Nanobody design against an SRPBCC family protein

The target is an SRPBCC family protein from Hypocreomycetidae.

Target sequence, possibly a single domain: MPATSKFVTRYASVVDVPVRNIWGLLASWGSERLWMPECTFSSLEGFGIGSIRELLFTNRPGITIRETLVAIDIENYTIRFKVDISVIQDALQYGNIKLTPVSETQTEVVWWGESDLDDETLKESLDKLYESFNIAIAEKLKA

Starting nanobody sequence: DVQLQASGGGSVQAGGSLRLSCVASQNNILAYVSGWYRQVPGSQRERVALIGVIIDDYAGSVEGRFTISRDNAKNSIYLQMNNLKPEDSAVYYCRASYKTVYWGQGTQVTVSS

Folding the sequences together gives this model.
């Protein structure tokens, strides 16, 4: 039986940055050390759909996060990626992003996660992670 | 059978420190998302500290005083509790989310004024 993932949580906030600037940052796969909190290394294996970004973080030595680009749609400002974490085997996890312009200077940035784990603590962890990403995007792209 | 074993509780005077430990009986159980919860009689368990793969979070009432940490080689998480207050008195439980949810049995922390 193939494993399936289920919705875990959704986090959304409005960032005072035009949509195209946020898209340029988020769609630049492999460049996450420029904006992700605590990220000290990011690289890209391959190109386009199926490419894998590898991420290392200061506060988690010995843990490697590898994320495969599954779908990207510039017309609708969506990105979907599969998450693989070196210390966790046989988990099915996905991240998703959607950007929606609210005005010429403001963008709603939505993240949602899927996993084969249905767990309240995972939900809380992802909510905090996604909140930290929107804060980091706003900080990186303001003046 | 996966088991989480919490220890390190005890009695201390206000302003004191304690360090709680939680050890998993199998590898990686604590390596994804784990944390510490506490409960006083008559109340629901409340989250004290959360350690995820890359992000930590704390209840506002303990921020700046408590530190969660993880040592994957020892299958353990820890809670360093400094500047303890009587309102920190509770049974403390560790919890892990890894394919399913695991809870440790509690360890009592009592802080007297």
């Amino acid at each position: 039986m193939p494993a399936t993932s289920k919705f875990v949580t959704r986090y959304a906030s409005v960032v005072d940055v035009p949509v195209r600037n946020i898209w340029g940052l988020l769609a630049s796969w492999g460049s996450e050390r420029l904006w992700m909190p605590e990220c000290t290394f990011s690289s890209l294996e391959g190109f386009g759909i199926g490419s894998i970004r590898e991420l290392l973080f200061t506060n988690r030595p010995g843990i490697t996060i590898r994320e495969t680009l599954v779908a990207i749609d510039i017309e609708n400002y969506t990105i979907r990626f599969k998450v693989d974490i070196s210390v966790i085997q046989d988990a099915l996890q996905y991240g998703n992003i959607k950007l929606t312009p609210v005005s010429e200077t403001q963008t709603e940035v939505v993240w949602w996660g899927e996993s084969d784990l249905d767990d309240e603590t995972l939900k809380e962890s992802l909510d905090k992670l996604y909140e930290s990403f929107n804060i980091a995007i706003a900080e990186k792209l303001k003046a | 059978d996966v088991q989480l074993q919490a220890s390190g509780g005890g009695s201390v005077q206000a302003g004191g420190s304690l360090r709680l430990s939680c050890v998993a009986s199998q590898n990686n159980i604590l390596a994804y998302v784990s944390g510490w919860y506490r409960q006083v009689p008559g109340s629901q368990r409340e989250r004290v500290a959360l350690i995820g793969v890359i992000i930590d979070d704390y209840a506002g009432s303990v921020e700046g005083r408590f530190t969660i940490s993880r040592d994957n080689a020892k299958n353990s998480i820890y809670l360093q509790m400094n500047n303890l207050k009587p309102e920190d008195s509770a049974v403390y439980y560790c919890r892990a989310s890894y394919k399913t949810v695991y809870w440790g049995q509690g360890t009592q922390v009592t802080v007297s004024s």

All structures here are computed models of the target with its binder, and all outcomes are predictions drawn from them, not measurements.

Round 1 makes p.Ile55Tyr in the binder's CDR2, and the modelled interface deteriorates sharply. Ile55 rests against Lys128 and Leu129 on a target helix, whereas the tyrosine keeps only Lys128. Losing the nonpolar contact with Leu129 may be the cost, and a new salt bridge from binder Lys99 to target Asp90 does not make up for it. The starting design remains the parent sequence.

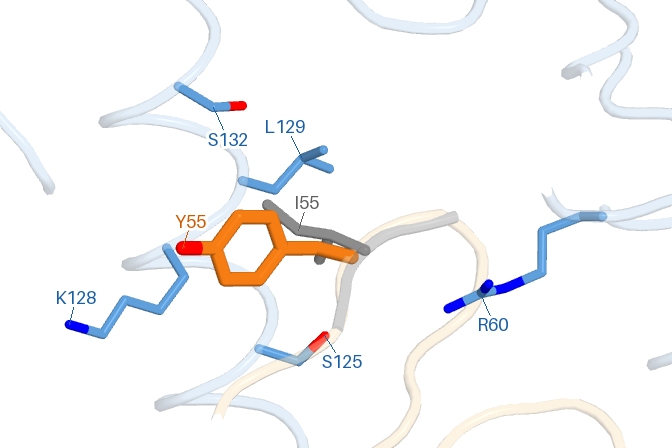
The p.Ile55Tyr edit beside target Lys128, Leu129 and Ser132, with the old side chain gray, the new one orange and target residues blue. Throughout, dashed lines are the polar contacts of just the one model drawn; some don't hold up in repeat predictions, and the text doesn't count them.

Round 2 combines p.Gly52Pro/p.Arg95Tyr, in CDR2 and CDR3, and scores far below the parent sequence. In the parent, the Gly52 backbone hydrogen-bonds to target Arg60, while Arg95 forms a salt bridge with target Asp119 and a hydrogen bond with target Thr121. The edited binder cannot be placed reliably on the target. Proline restricts the backbone and tyrosine removes a positive charge, so either could be responsible.

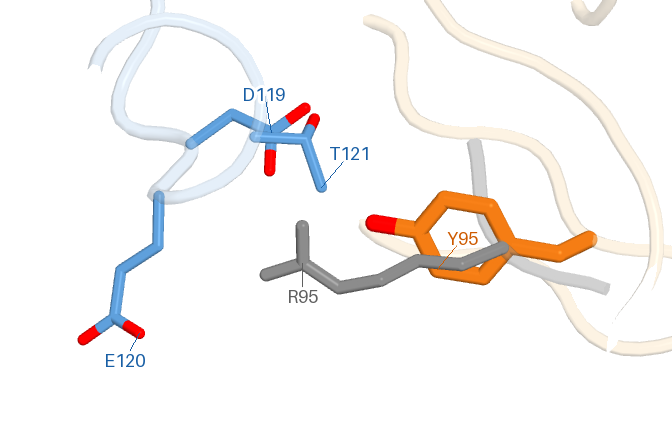
The p.Arg95Tyr edit with target Asp119, Glu120 and Thr121.

Round 3 makes p.Ile55Tyr/p.Asp57Asn in CDR2, and the modelled interface improves. Tyr55 now lies against target Lys128, Leu129 and Ser132, hydrogen-bonding to Ser132 and, through its backbone, to target Arg60. Asn57 gives up the aspartate's salt bridge to Lys128 and only grazes the helix. Since this design differs from that of round 1 only at position 57, the asparagine is what makes the tyrosine acceptable, perhaps because releasing the salt bridge lets the ring settle farther along the helix. Both edits enter the parent sequence.

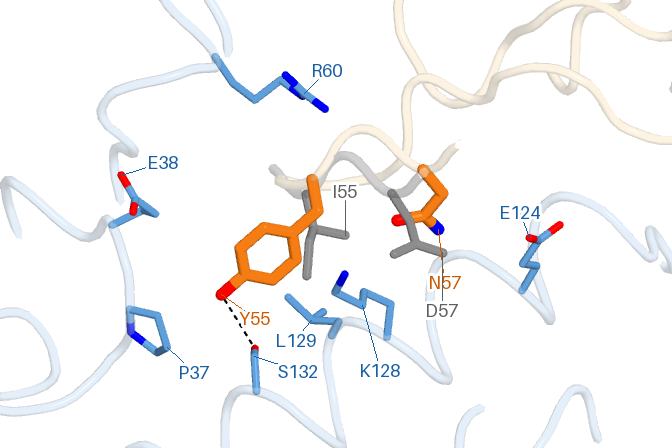
The p.Ile55Tyr/p.Asp57Asn edits with target Arg60, Glu124, Lys128, Leu129 and Ser132.

In round 4, p.Tyr55Trp is predicted to destabilize the complex greatly. Tryptophan retains the contacts with target Lys128, Leu129 and Ser132 and reaches target Pro37, but loses the backbone bond to Arg60. Hydrogen bonds from binder Tyr37 to target Thr121 and from binder Val53 to target Ser125 also disappear. The larger ring may fit only by displacing its neighbors, and Tyr55 stays.

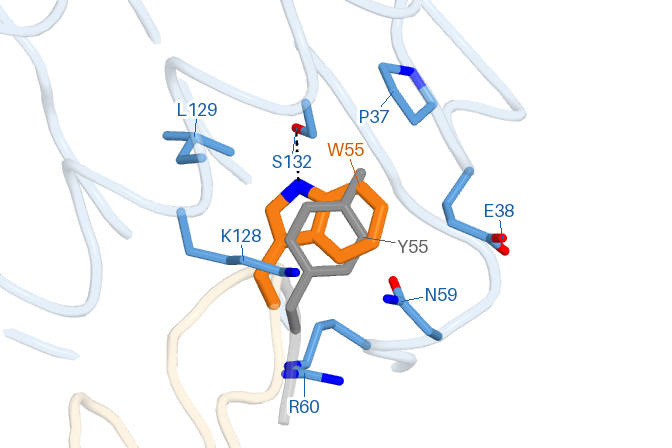
The p.Tyr55Trp edit with target Pro37, Arg60, Lys128, Leu129 and Ser132.

Round 5 pairs p.Asp56Gln/p.Arg95Asn and scores far below the parent sequence. Binder Asp56 normally forms a salt bridge with target Arg60, as binder Arg95 does with target Asp119. With neutral amides in their place, no dependable binding arrangement emerges. Charge pairing probably helps orient the nanobody, although the effects of the two edits cannot be separated.

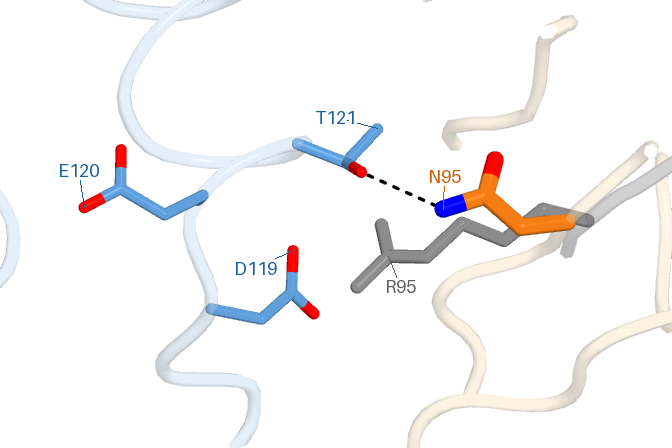
The p.Arg95Asn edit with target Asp119, Glu120 and Thr121.

Round 6 places p.Ile29Phe in CDR1, and the modelled interface deteriorates. Neither side chain touches the target consistently, so direct contacts do not explain the result. Binder Val33 loses target Ser125, and binder Lys99 loses its hydrogen bond to the backbone of target Gln89, which suggests an indirect effect on loop shape. Ile29 is retained.

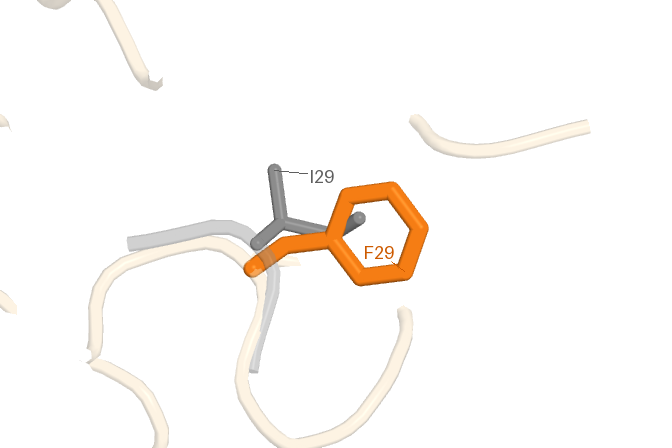
The p.Ile29Phe edit, with no target residue near enough to draw.

With p.Ile51Ser in CDR2, round 7 scores above the parent sequence. Isoleucine only brushes target Arg60, while serine hydrogen-bonds to it, and a small polar group plausibly suits this charged neighbor better. Binder Ile54 gains a backbone bond to Arg60 as Tyr55 loses its own, and binder Tyr32 and Val53 pick up target Leu117 and Ile85, respectively. These gains appear to outweigh reduced framework contact with target Thr121 and Glu124. Ser51 is carried forward.

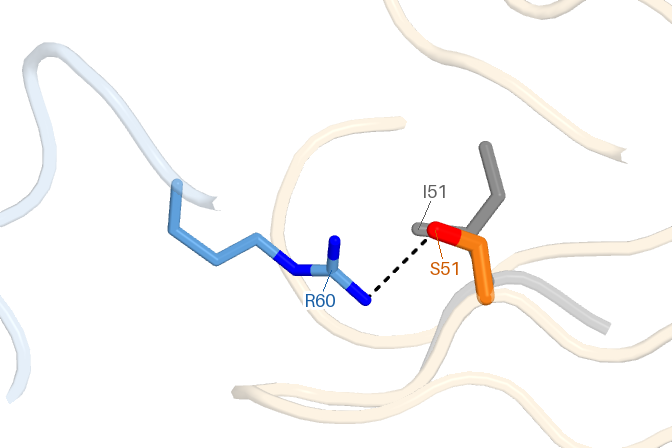
The p.Ile51Ser edit with target Arg60.

Round 8 makes p.Arg95Thr/p.Tyr98Ser in CDR3, and the modelled interface deteriorates severely. Thr95 loses the salt bridge to target Asp119 and scarcely reaches Thr121. Ser98 gives up the tyrosine's packing against target Ile88 and its hydrogen bond to the backbone of target Val87. Binder Ser51 and Ile54 also lose their bonds to target Arg60. The shorter side chains seem unable to span the gap to the target, though neither can be blamed alone.

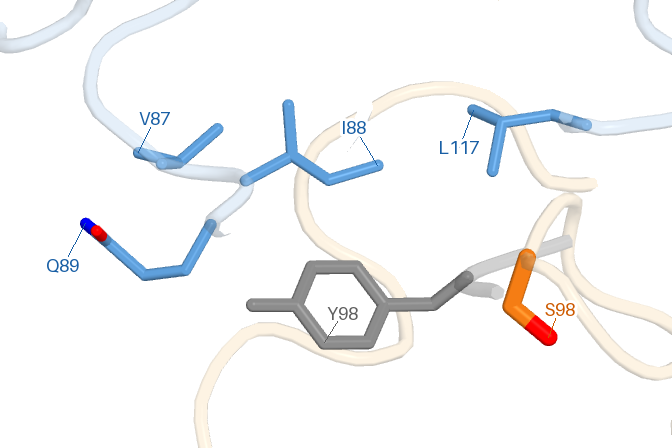
The p.Tyr98Ser edit with target Val87, Ile88, Gln89 and Leu117.

Round 9 introduces p.Val33Ile/p.Lys99Arg, in CDR1 and CDR3, and is predicted to stabilize the complex. Ile33 keeps valine's contacts with target Thr121 and Ser125 and adds Leu122, which binder Tyr32 relinquishes. Arg99 stays against target Ile88 but lacks the lysine's hydrogen bond to the Gln89 backbone. Fuller nonpolar packing on the helix is a plausible explanation, but neither edit is tested alone. Both join the parent sequence.

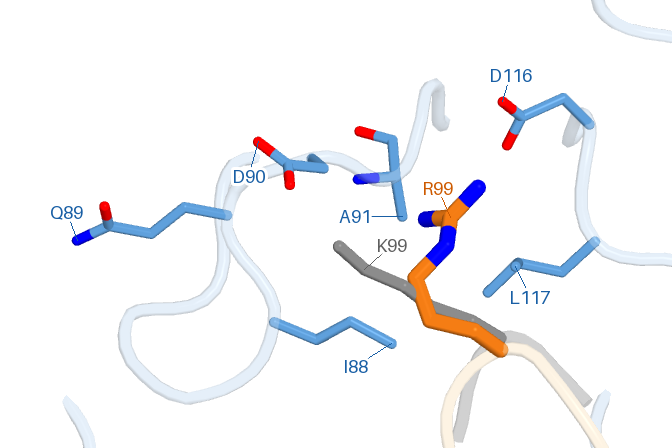
The p.Lys99Arg edit with target Ile88, Gln89, Asp90 and Leu117.

In round 10, p.Tyr32Ser in CDR1 scores far below the parent sequence. Tyrosine sits among target Ile85, Ile88 and Leu117 and hydrogen-bonds to target Gln93, while serine keeps only Ile88. Binder Ile33, Val53 and Tyr55 lose some packing too. This site appears to need a ring that covers the hydrophobic patch and carries a hydroxyl out to its polar edge, so Tyr32 stays.

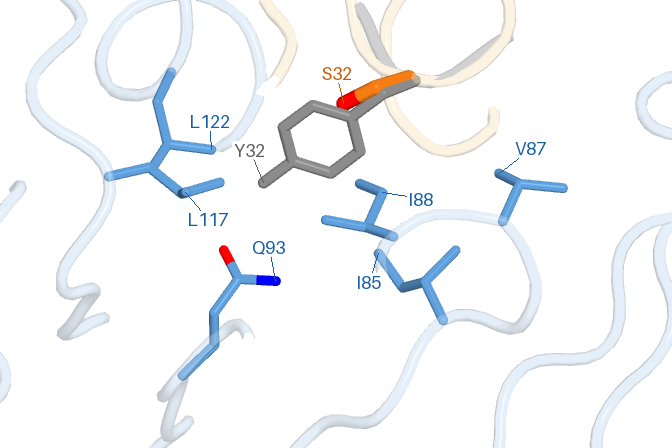
The p.Tyr32Ser edit with target Ile85, Ile88, Gln93 and Leu117.

Round 11 applies p.Gly52Phe/p.Val53Pro to CDR2, with a large predicted destabilization of the complex. Both positions keep their backbone bonds to target Arg60, and Pro53 still meets target Ile85. However, proline has no amide hydrogen, and valine's backbone bond to target Ser125 is gone. Phe52 now leans on Ser125, while binder Ile33 loses both that residue and target Thr121. Crowding and the missing backbone donor could each contribute.

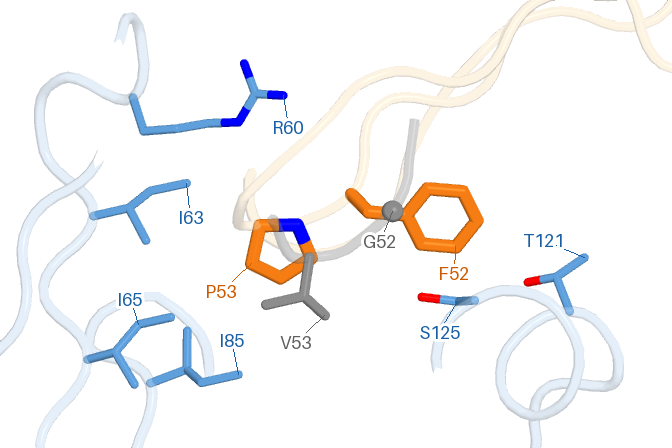
The p.Gly52Phe/p.Val53Pro edits with target Arg60, Ile85, Thr121 and Ser125.

Round 12, p.Ser97Asn in CDR3, scores about level with the parent sequence. Serine hydrogen-bonds to target Asp119, whereas asparagine rests against Asp119 and bonds to target Thr121. This looks like an even exchange between small polar residues, and the parent keeps Ser97.

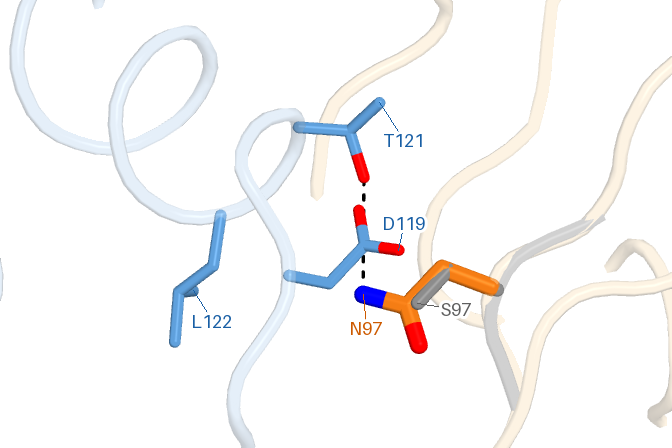
The p.Ser97Asn edit with target Asp119, Thr121 and Leu122.

Round 13 makes p.Gly52Ser, and the modelled interface deteriorates. The backbone bond to target Arg60 survives, but the new side chain adds no contact. Binder Val53 and Ile54 lose backbone bonds to target Ser125 and Asn59, respectively, and gains at binder Tyr55 do not compensate. Together with the proline and phenylalanine variants, this suggests that the loop depends on glycine's small size or backbone freedom.

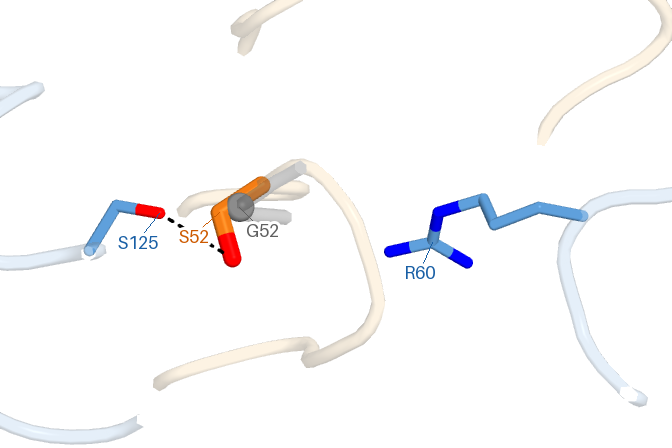
The p.Gly52Ser edit with target Arg60 and Ser125.

Round 14 combines p.Ile54Tyr/p.Tyr98Pro and scores below the parent sequence. Tyr54 preserves the packing against target Phe57, Ile65 and Leu129 and adds a hydrogen bond to target Glu67, but loses the backbone bond to Arg60. Pro98 still touches target Ile88 but cannot donate a hydrogen bond to the Val87 backbone, and binder Arg99 loses contact with Ile88. The cost could lie in either loop, and neither edit is kept.

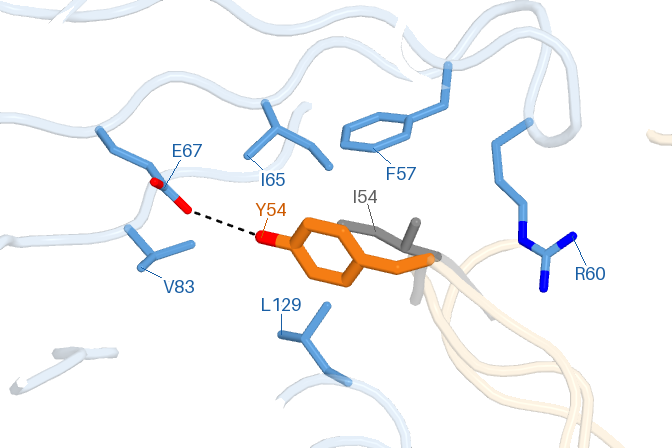
The p.Ile54Tyr edit with target Phe57, Arg60, Ile65, Glu67 and Leu129.

In round 15, p.Tyr32His/p.Tyr55Gly is predicted to destabilize the complex strongly. His32 keeps target Ile88 but loses Ile85, Leu117 and Gln93, just as serine does. In the current parent, Tyr55 nestles against target Pro37, Leu129, Ser132 and Phe133 and hydrogen-bonds to the Pro37 backbone. Glycine leaves only a glancing contact with target Asn59. Both edits remove packing, which probably explains the decline, though their shares are unknown.

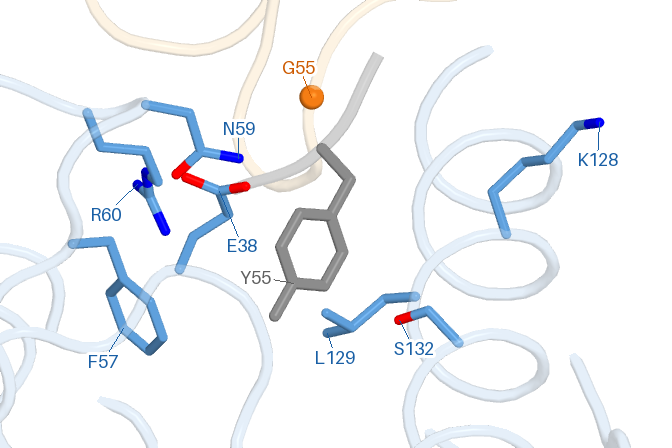
The p.Tyr55Gly edit with target Asn59, Lys128, Leu129 and Ser132.

The best design overall is the parent sequence from round 9, carrying p.Val33Ile/p.Ile51Ser/p.Ile55Tyr/p.Asp57Asn/p.Lys99Arg. It scores far above the starting nanobody, and its interface is modelled with confidence.

Final nanobody sequence: DVQLQASGGGSVQAGGSLRLSCVASQNNILAYISGWYRQVPGSQRERVALSGVIYDNYAGSVEGRFTISRDNAKNSIYLQMNNLKPEDSAVYYCRASYRTVYWGQGTQVTVSS

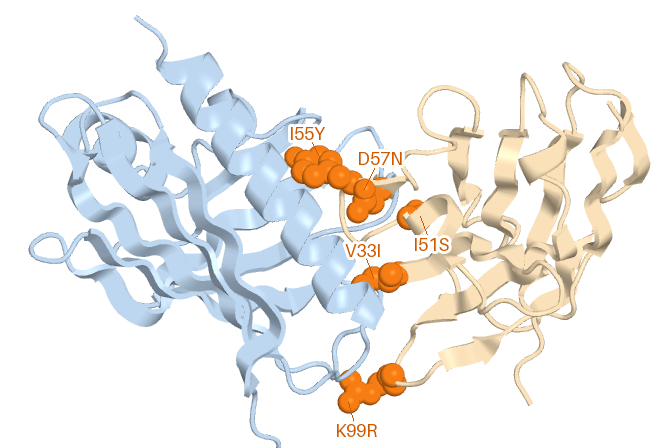
The whole final complex, with the target pale blue, the binder pale orange and side chains that differ from the start as orange spheres.

For this target, the predictions favor a binder that covers the hydrophobic patches with side chains of matching size. Binder Tyr32 has the clearest support, spanning target Ile85, Ile88 and Leu117 while bonding to Gln93. Tyrosine is also favored at binder position 55, against target Leu129 and Ser132, when paired with Asn57 instead of Asp57. Aliphatic Ile33 and Ile54, aromatic Tyr98 and the long Arg99 extend the binder's packing, although their support comes only from paired edits.

Around target Arg60, the predictions favor a compact CDR2 with a small polar Ser51, glycine at 52, a backbone free to hydrogen-bond through 53 and 54, and acidic Asp56. Facing target Asp119 and Thr121, they favor basic Arg95 in the binder, with either serine or asparagine at 97. Every design lacking Arg95 scores far lower, though each also carries another edit. The changes to avoid in the binder, on this modelled evidence, are shrinking the interface tyrosines, enlarging position 55 to tryptophan, adding a side chain at 52, putting phenylalanine at 29, introducing proline at the contact positions tried, and neutralizing Asp56 and Arg95 together.